# Mutating a nanobody against a Mesorhizobium DUF982 protein

The target is a DUF982 domain-containing protein from Mesorhizobium, possibly a single domain of it: MTAFVPITIYLNHRPMVVASIADAAKALQQPWPSMDKPSRIEAIRMIEECLAGHCSHQAAFAAFEAAATEQGLHKQKPPSEGLKKFDGVAEDLM

The starting binder is a 112-residue nanobody (VHH): EVQLVESGGGLVQAGGSLRLSCVASGITLGSRFMAWYRQPPGNERDWVATIIAELASYADSVKGRFTVSRDNAKNTLYLQMNSLEPEDTATYYCWDVVRNIWGQGTLVTVSS

Structure prediction before any mutation:
């Protein structure tokens, strides 16, 4: 069971829900507005490390979200009014 | 020294197949994030396919016709290209995204 709160990004003007490391990898495999910004490269590196078993999924997901935010892909409305928030309850991890 | 060297390009008739190779030296490919791009004559480089670990993604224009894979024993990335069309004519490059290393490219020409 993942501990992530899914995020929605807009890639090529289409929404994509990212709820797992596999989803994040798939998003990074597509063209982004900038392919060489340091935050994107770091997100890729973290996902590589995560797939090799050397980093937490939560840390890799955070790097992904930062990269998406920097390039304006994570600019959707605030979490919906009906979305429940859990204050990091499933942070534990790996 | 770190190098990526593509090979396997050439002239092929429409409907034909080719397999491109990208041999890495000075690094181990492993599960790393690798990509294939192509540059048609007089145009910009376009994304073709990406692989990380066992996950592959493809541009819509090649989906179903091209397959990316890797053979870690030979430290080689492959692009199998089937059902080739004239619009697939381009120089094909492999790219190690995190290390920002490109190969020199291999030319593919598709004609009837």
């Amino acid at each position: 069971m993942t501990a992530f709160v899914p995020i929605t990004i807009y890639l090529n003007h289409r929404p994509m829900v990212v709820a797992s490391i596999a989803d994040a990898a798939k998003a990074l495999q597509q063209p982004w507005p900038s392919m060489d910004k340091p935050s994107r490269i770091e997100a890729i590196r973290m996902i590589e490390e995560c797939l090799a078993g050397h980093c937490s999924h939560q840390a890799a997901f955070a790097a992904f979200e930062a990269a998406a935010t920097e390039q304006g892909l994570h600019k959707q409305k605030p979490p919906s009014e009906g979305l429940k928030k859990f204050d990091g309850v499933a942070e534990d991890l790996m | 020294e770190v190098q990526l060297v593509e090979s396997g390009g050439g002239l092929v008739q429409a409907g034909g197949s080719l397999r491109l190779s990208c041999v890495a030296s000075g690094i181990t490919l492993g599960s790393r994030f690798m990509a294939w791009y192509r540059q048609p004559p007089g145009n910009e480089r376009d994304w073709v396919a990406t692989i990380i670990a066992e996950l592959a993604s493809y541009a819509d224009s090649v989906k179903g016709r091209f397959t990316v894979s890797r053979d870690n024993a030979k430290n080689t990335l492959y692009l199998q290209m089937n059902s080739l069309e004239p619009e697939d004519t381009a120089t094909y490059y492999c790219w190690d995204v995190v290390r920002n290393i490109w190969g020199q490219g291999t030319l593919v020409t598709v004609s009837s």

The site is mostly helical. In the starting complex, the binder's CDR2 gathers around target Gln29, while CDR1 and CDR3 reach a stretch carrying target Ile44, Arg45 and Glu48. Numbering is sequential along each chain and follows no antibody scheme. All structures and binding changes here are computed, and none is measured. Each candidate is built on, and compared with, the best design so far, called the parent sequence.

## CDR1 and the surface around target Glu48

The first candidate carries F33V and A56Y. Binder Phe33 packs against target Leu28, Gln29, Ile44 and Glu48, with a backbone hydrogen bond to Glu48, while binder Ala56 only grazes Gln29. After these mutations, the binder is predicted to lose affinity, and it has no reliable pose. Valine may be too short to fill the space, or tyrosine too bulky.

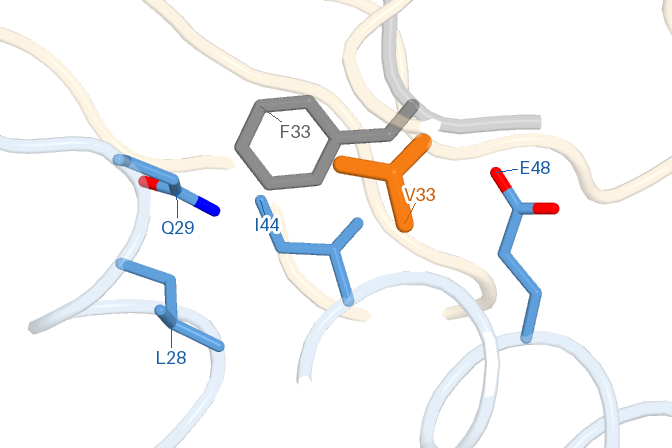
F33V beside target Leu28, Gln29, Ile44 and Glu48, with the old side chain gray, the new one orange and target residues blue. Each close-up shows one of several predicted models, with close polar atoms joined by dashes; the text counts only contacts that most of the models share.

Next come G30E, S31F and R32K. Binder Gly30 and Ser31 make no steady contact, and Arg32 brushes target Glu48. Predicted affinity is greatly improved, and this becomes the parent sequence. Binder Phe31 now rests on target Leu51 and Ala52, and binder Leu55 reaches target Ala22, while the new Glu30 and Lys32 contribute little directly. Covering nonpolar surface is the likely benefit, although no mutation is tested alone.

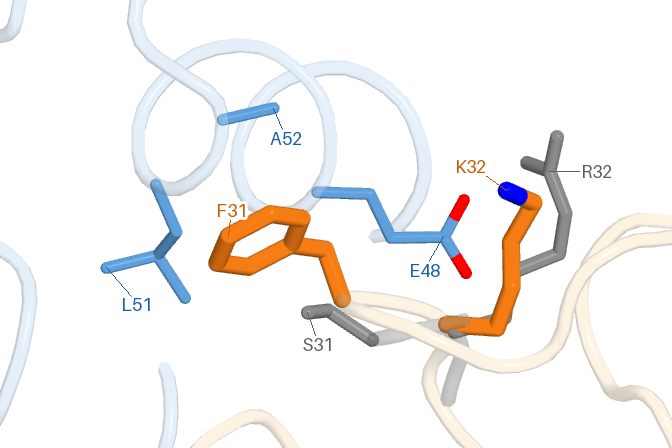
S31F and R32K near target Glu48, Leu51 and Ala52.

F33M and A56T revisit binder Phe33, in its four-residue cluster, and Ala56, at the edge of target Gln29. Carrying both, the binder is probably stronger than the parent sequence, so both are kept. Met33 retains the backbone bond and all the packing except that on target Glu48, which binder Lys32 takes up. The binder's Thr56 backbone bonds to target Lys26, though its Trp47 stops packing on Gln29. Flexible methionine and the extra bond could each help.

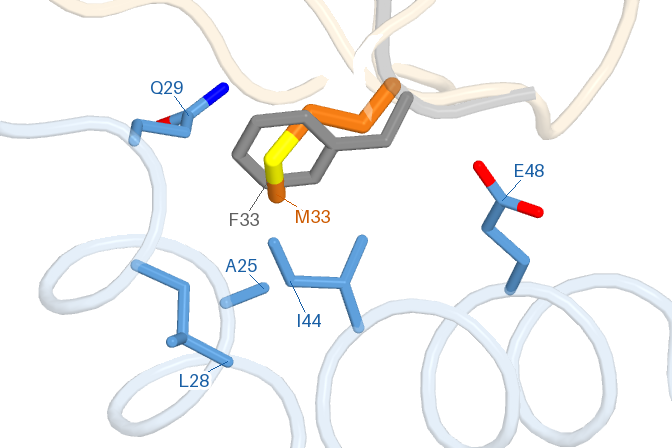
F33M among target Ala25, Leu28, Gln29, Ile44 and Glu48.

## CDR3 and CDR1 along target Ile44 to Ala52

V97P replaces a binder valine that lightly touches target Arg40, Ile41 and Ile44. The variant is thought to be about as able to bind as the parent sequence, which stays. Pro97 packs on Ile44, so a compact ring seems to fit without adding much.

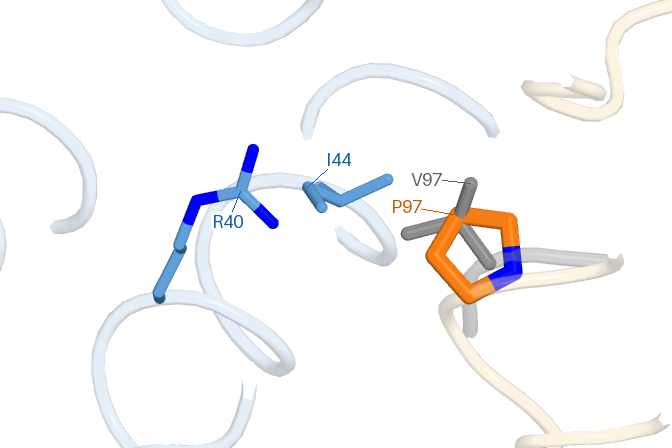
V97P next to target Arg40 and Ile44.

Another candidate combines F31V, K32Y and V98Q. Binder Phe31 covers target Leu51 and Ala52, Lys32 lies against Glu48, and Val98 contacts Ile44, Arg45 and Glu48. The modelled interaction loses much of its strength, and no dependable pose emerges. Reduced nonpolar cover and the loss of a positive charge near Glu48 are both plausible causes.

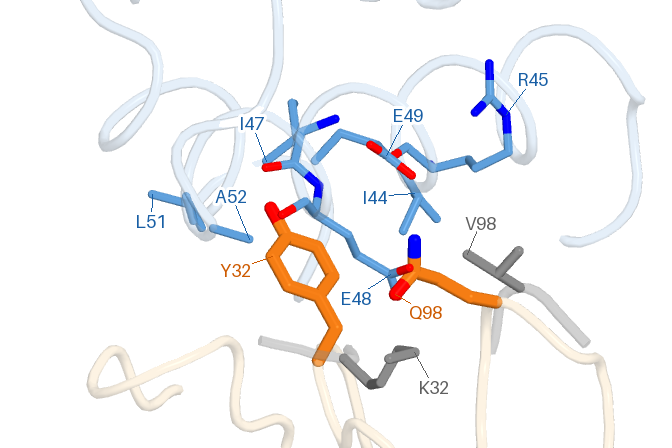
V98Q and K32Y, laid onto the parent's pose, near target Ile44, Arg45, Glu48 and Leu51.

F31R, K32A and T50S alter the same two CDR1 contacts plus binder Thr50, which packs on target Gln29 and hydrogen-bonds to it twice. The model suggests that affinity ends up far lower, with the pose unresolved. Arginine likely suits the nonpolar patch poorly, and the other two mutations trim away packing atoms.

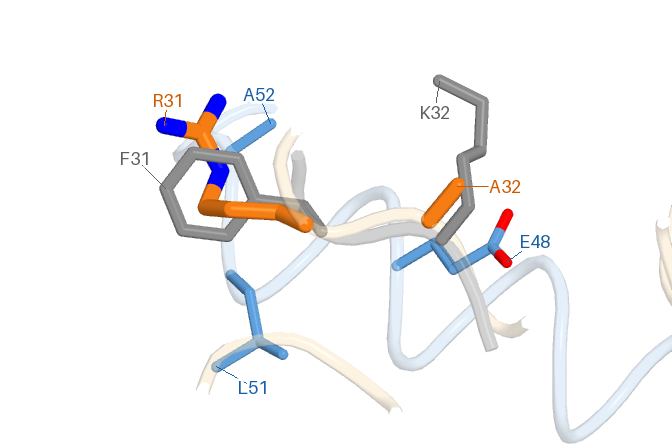
F31R and K32A beside target Glu48, Leu51 and Ala52.

Then come F31L, T50E and V97F, changing the binder's contacts with target Leu51 and Ala52, with Gln29, and with the fringe of Ile44. After these, the binder is expected to show a large loss in affinity. There is no trustworthy pose to inspect, but a charge crowded against Gln29 or a bulky ring at binder position 97 could be responsible.

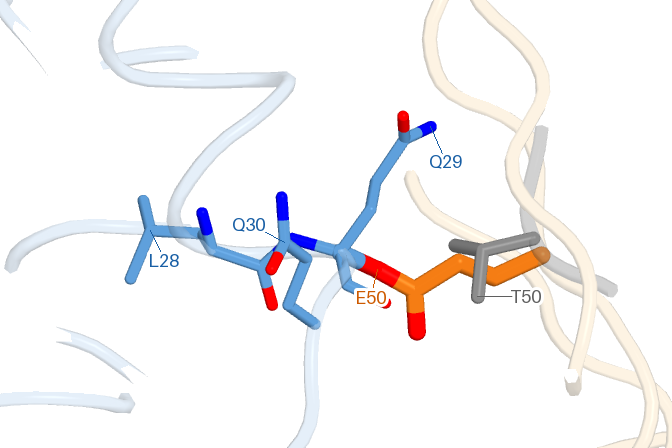
T50E near target Leu28, Gln29 and Gln30.

K32L and V97I replace the binder lysine on target Glu48 and the valine skimming Arg40, Ile41 and Ile44. Predicted affinity is severely compromised, and the binder is not placed with confidence. Losing lysine beside an acid is a reasonable suspect, though even the small enlargement at position 97 cannot be cleared.

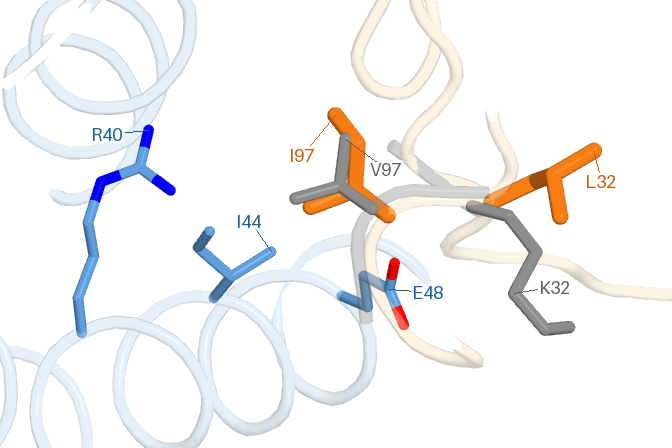
V97I and K32L, laid onto the parent's pose, near target Arg40, Ile44 and Glu48.

## The network around target Gln29 and its neighbors

This candidate has T50I, L55I and V98G. Binder Thr50 and Leu55 both bond to target Gln29, Leu55 also packs on Ala22 and Lys26, and Val98 sits on Ile44, Arg45 and Glu48. Carrying these, the binder is probably no different in strength, and the parent sequence stands. Ile50 keeps its packing but loses both bonds, while Ile55 behaves like leucine. New bonds from the binder's Gly98 backbone to target Arg45, and from its Ser57 to target Gln30, may offset the losses.

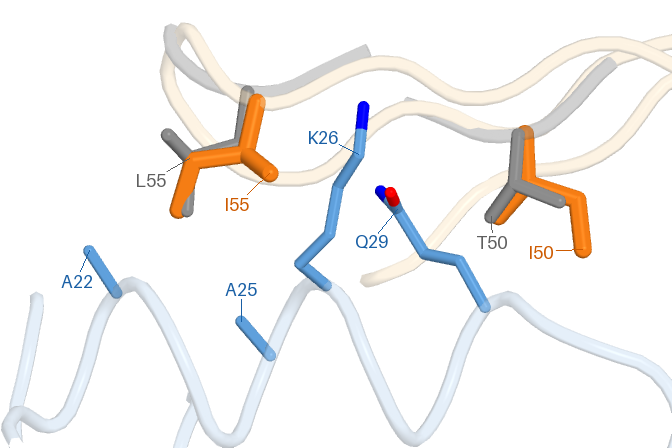
L55I and T50I by target Ala22, Ala25, Lys26 and Gln29.

M34I changes a binder residue with no steady target contact. The variant is thought to be better able to bind, and it becomes the parent sequence. Ile34 makes no steady contact either, but binder Trp47 regains its packing on target Gln29 and bonds to that residue's backbone. Binder Asp60 forms a salt bridge with target Arg14, while binder Leu55 leaves Lys26. The effect looks indirect, perhaps through a change in how the nanobody's core supports its binding face.

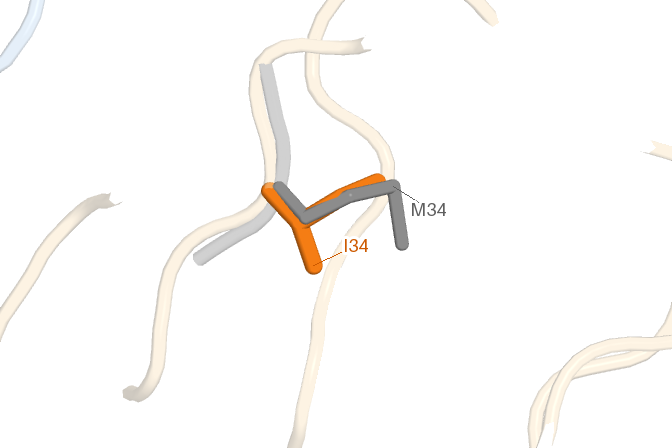
M34I, with no target residue close enough to be drawn.

V97W puts a large ring where binder Val97 just reaches target Arg40, Ile41 and Ile44. The predicted interaction loses strength against the parent sequence. Yet Trp97 packs on target Gln29, Met35, Arg40 and Ile44, so the contacts do not explain the loss. Accommodating the ring may strain the loop.

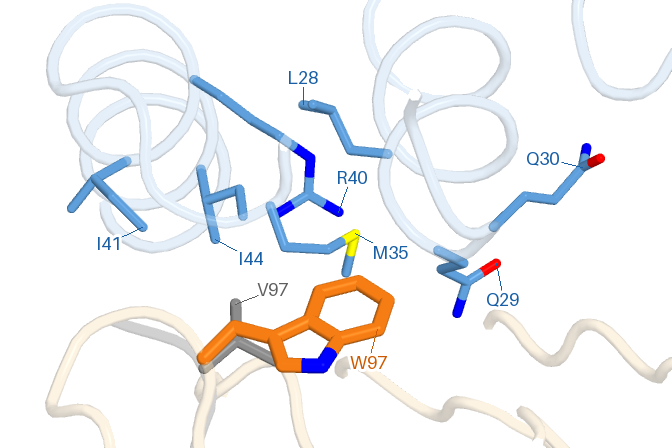
V97W among target Gln29, Met35, Arg40 and Ile44.

L55P and S57N change two binder residues bonded to target Gln29, with Leu55 also resting on Ala22. The model suggests that they leave affinity much lower. Both keep their Gln29 bonds, and Asn57 adds one to the backbone of target Lys26. However, the Ala22 packing goes, binder Trp47 loses Gln29, and binder Thr50 loses its backbone bond. Proline may distort CDR2, though asparagine could share the blame.

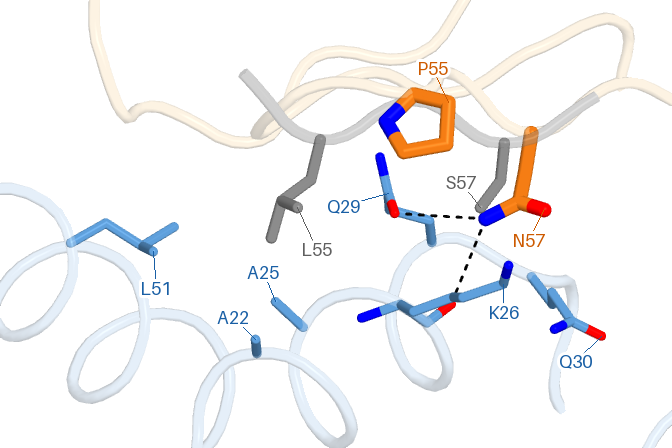
S57N and L55P around target Ala22, Lys26 and Gln29.

I52N, L55R and S57G alter those two positions along with binder Ile52, which packs on target Gln29, Glu48 and Leu51. After these mutations, the binder is predicted to lose a great deal of affinity, and its pose is uncertain. Two nonpolar side chains turn polar and a bonding hydroxyl disappears, any of which could unsettle CDR2.

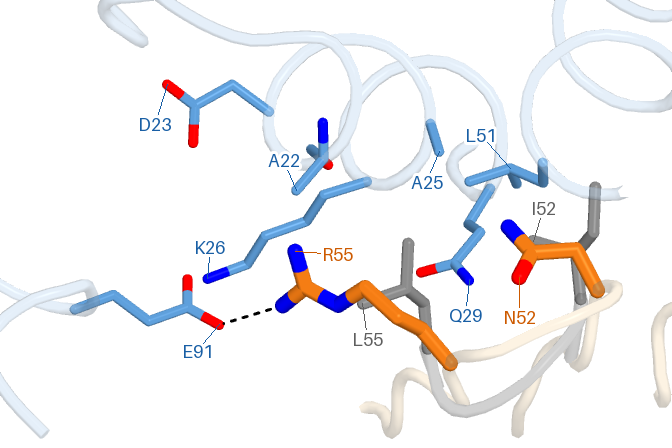
L55R and I52N near target Ala22, Lys26, Gln29 and Leu51.

S57I alone tests the binder serine that packs on and bonds to target Gln29. Computed affinity is compromised. Ile57 packs on target Gln29 and Gln30 but cannot make the side-chain bond. Binder Trp47 also loses its Gln29 packing, and Thr56 its bond to target Lys26. A small polar residue seems to suit this spot better.

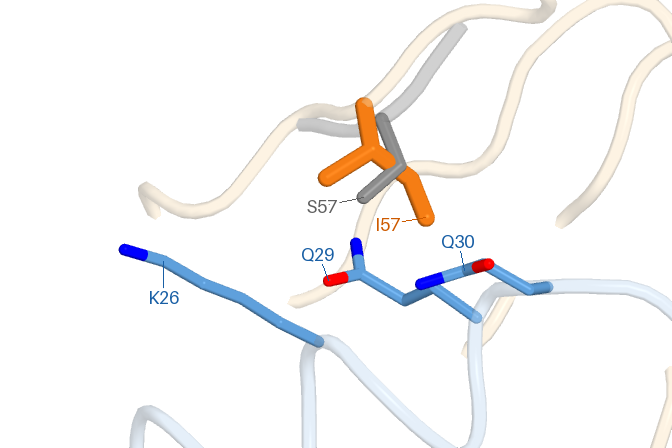
S57I beside target Lys26, Gln29 and Gln30.

I51H and I52L replace binder Ile51, which grazes target Gln29, and Ile52, which spans Gln29, Glu48 and Leu51. Carrying them, the binder is probably about as strong as the parent sequence, which is retained. His51 stays peripheral and Leu52 packs only on target Leu51. Binder Trp47 and Thr56 lose their hold on Gln29 and Lys26 respectively, but a new backbone bond from binder Ser57 to Gln29 may partly compensate.

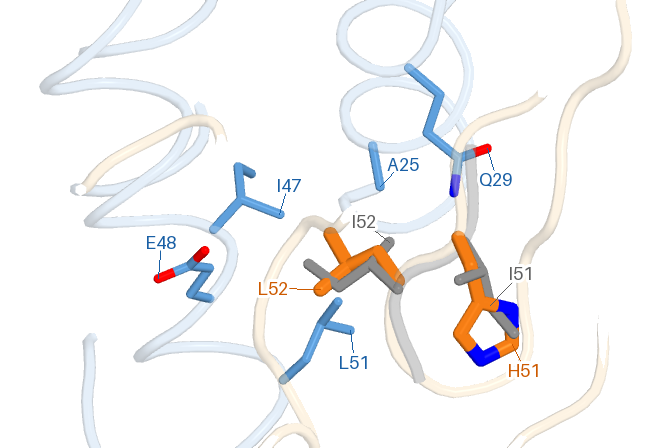
I52L and I51H near target Gln29, Glu48 and Leu51.

## The target's Ile44 and Leu51 patches

T56H and V97K change binder Thr56, whose backbone bonds to target Lys26, and the lightly engaged Val97. This variant is thought to be far less able to bind. His56 keeps the bond, and Lys97 packs on target Asp36 and Ile41, forming a salt bridge with Asp36. Those contacts do not account for the drop, though partly burying a lysine might cost more than the bridge returns.

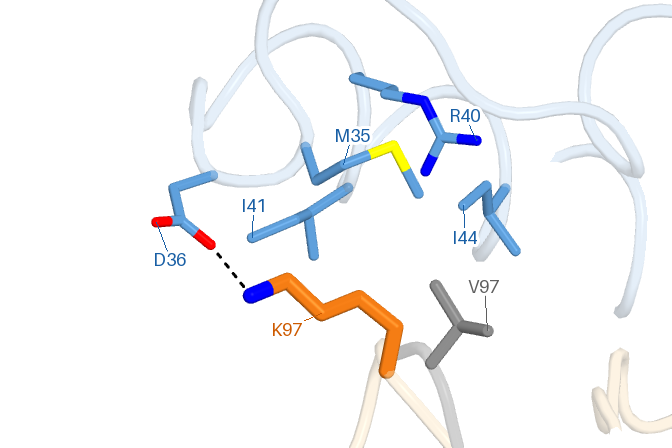
V97K near target Met35, Asp36, Arg40, Ile41 and Ile44.

F31L and V98W swap the binder residues lying on target Leu51 and Ala52, and on Ile44 and Arg45. The modelled interaction roughly keeps its strength, and the parent sequence is unchanged. Leu31 covers the same patch, while Trp98 adds target Ile41 and Glu48, hydrogen-bonding to the latter. Binder Ile52 loses Glu48. Leucine appears acceptable at position 31, which shifts suspicion for the earlier F31L candidate toward T50E or V97F.

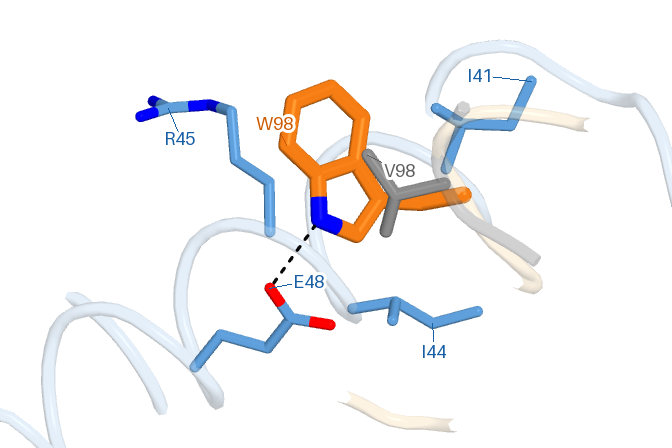
V98W against target Ile41, Ile44, Arg45 and Glu48.

F31K and M33N replace binder Phe31, on target Leu51 and Ala52, and Met33, on Leu28, Gln29 and Ile44. The model suggests that affinity falls sharply, leaving no convincing pose. Both mutations put polar groups against largely nonpolar surface, which is the likely problem.

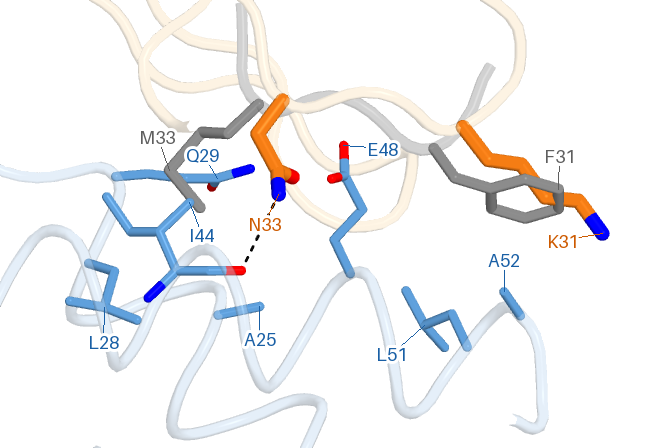
M33N and F31K near target Leu28, Gln29, Ile44, Leu51 and Ala52.

## The whole interface

The best design carries G30E, S31F, R32K, F33M, M34I and A56T. It has a confidently modelled interface and is predicted to bind far better than the start: EVQLVESGGGLVQAGGSLRLSCVASGITLEFKMIAWYRQPPGNERDWVATIIAELTSYADSVKGRFTVSRDNAKNTLYLQMNSLEPEDTATYYCWDVVRNIWGQGTLVTVSS

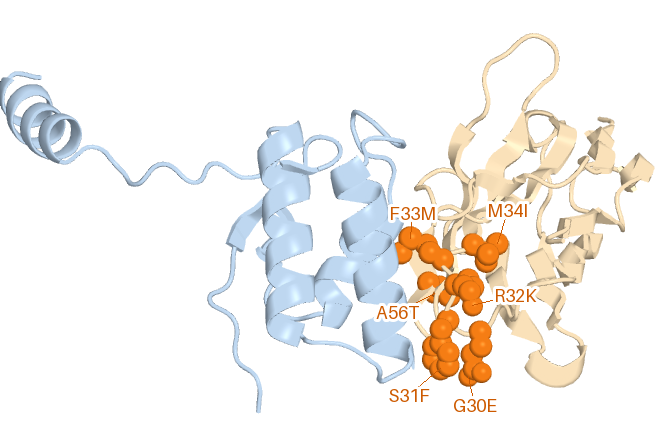
The final complex, with the target pale blue, the binder pale orange and side chains that differ from the start as orange spheres.

The predictions favor nonpolar cover from CDR1: phenylalanine or perhaps leucine at binder position 31 for target Leu51 and Ala52, and methionine at 33 for Leu28 and Ile44. Between them they favor Lys32 against target Glu48, although every replacement for it comes with other mutations. Isoleucine at binder position 34 seems to help indirectly.

Around target Gln29, they favor a network of packing and hydrogen bonds from binder Trp47, Thr50, Leu55 and a small polar Ser57, with nonpolar side chains at 52 and 55 and the Thr56 backbone reaching target Lys26. In CDR3, binder position 98 appears tolerant, while 97 does best with compact valine or proline.

They disfavor charged or polar residues over the nonpolar patches, bulk at binder position 97, and CDR2 changes that remove Gln29 bonds without replacing them. Extra contacts, even a salt bridge, do not by themselves mean higher predicted affinity.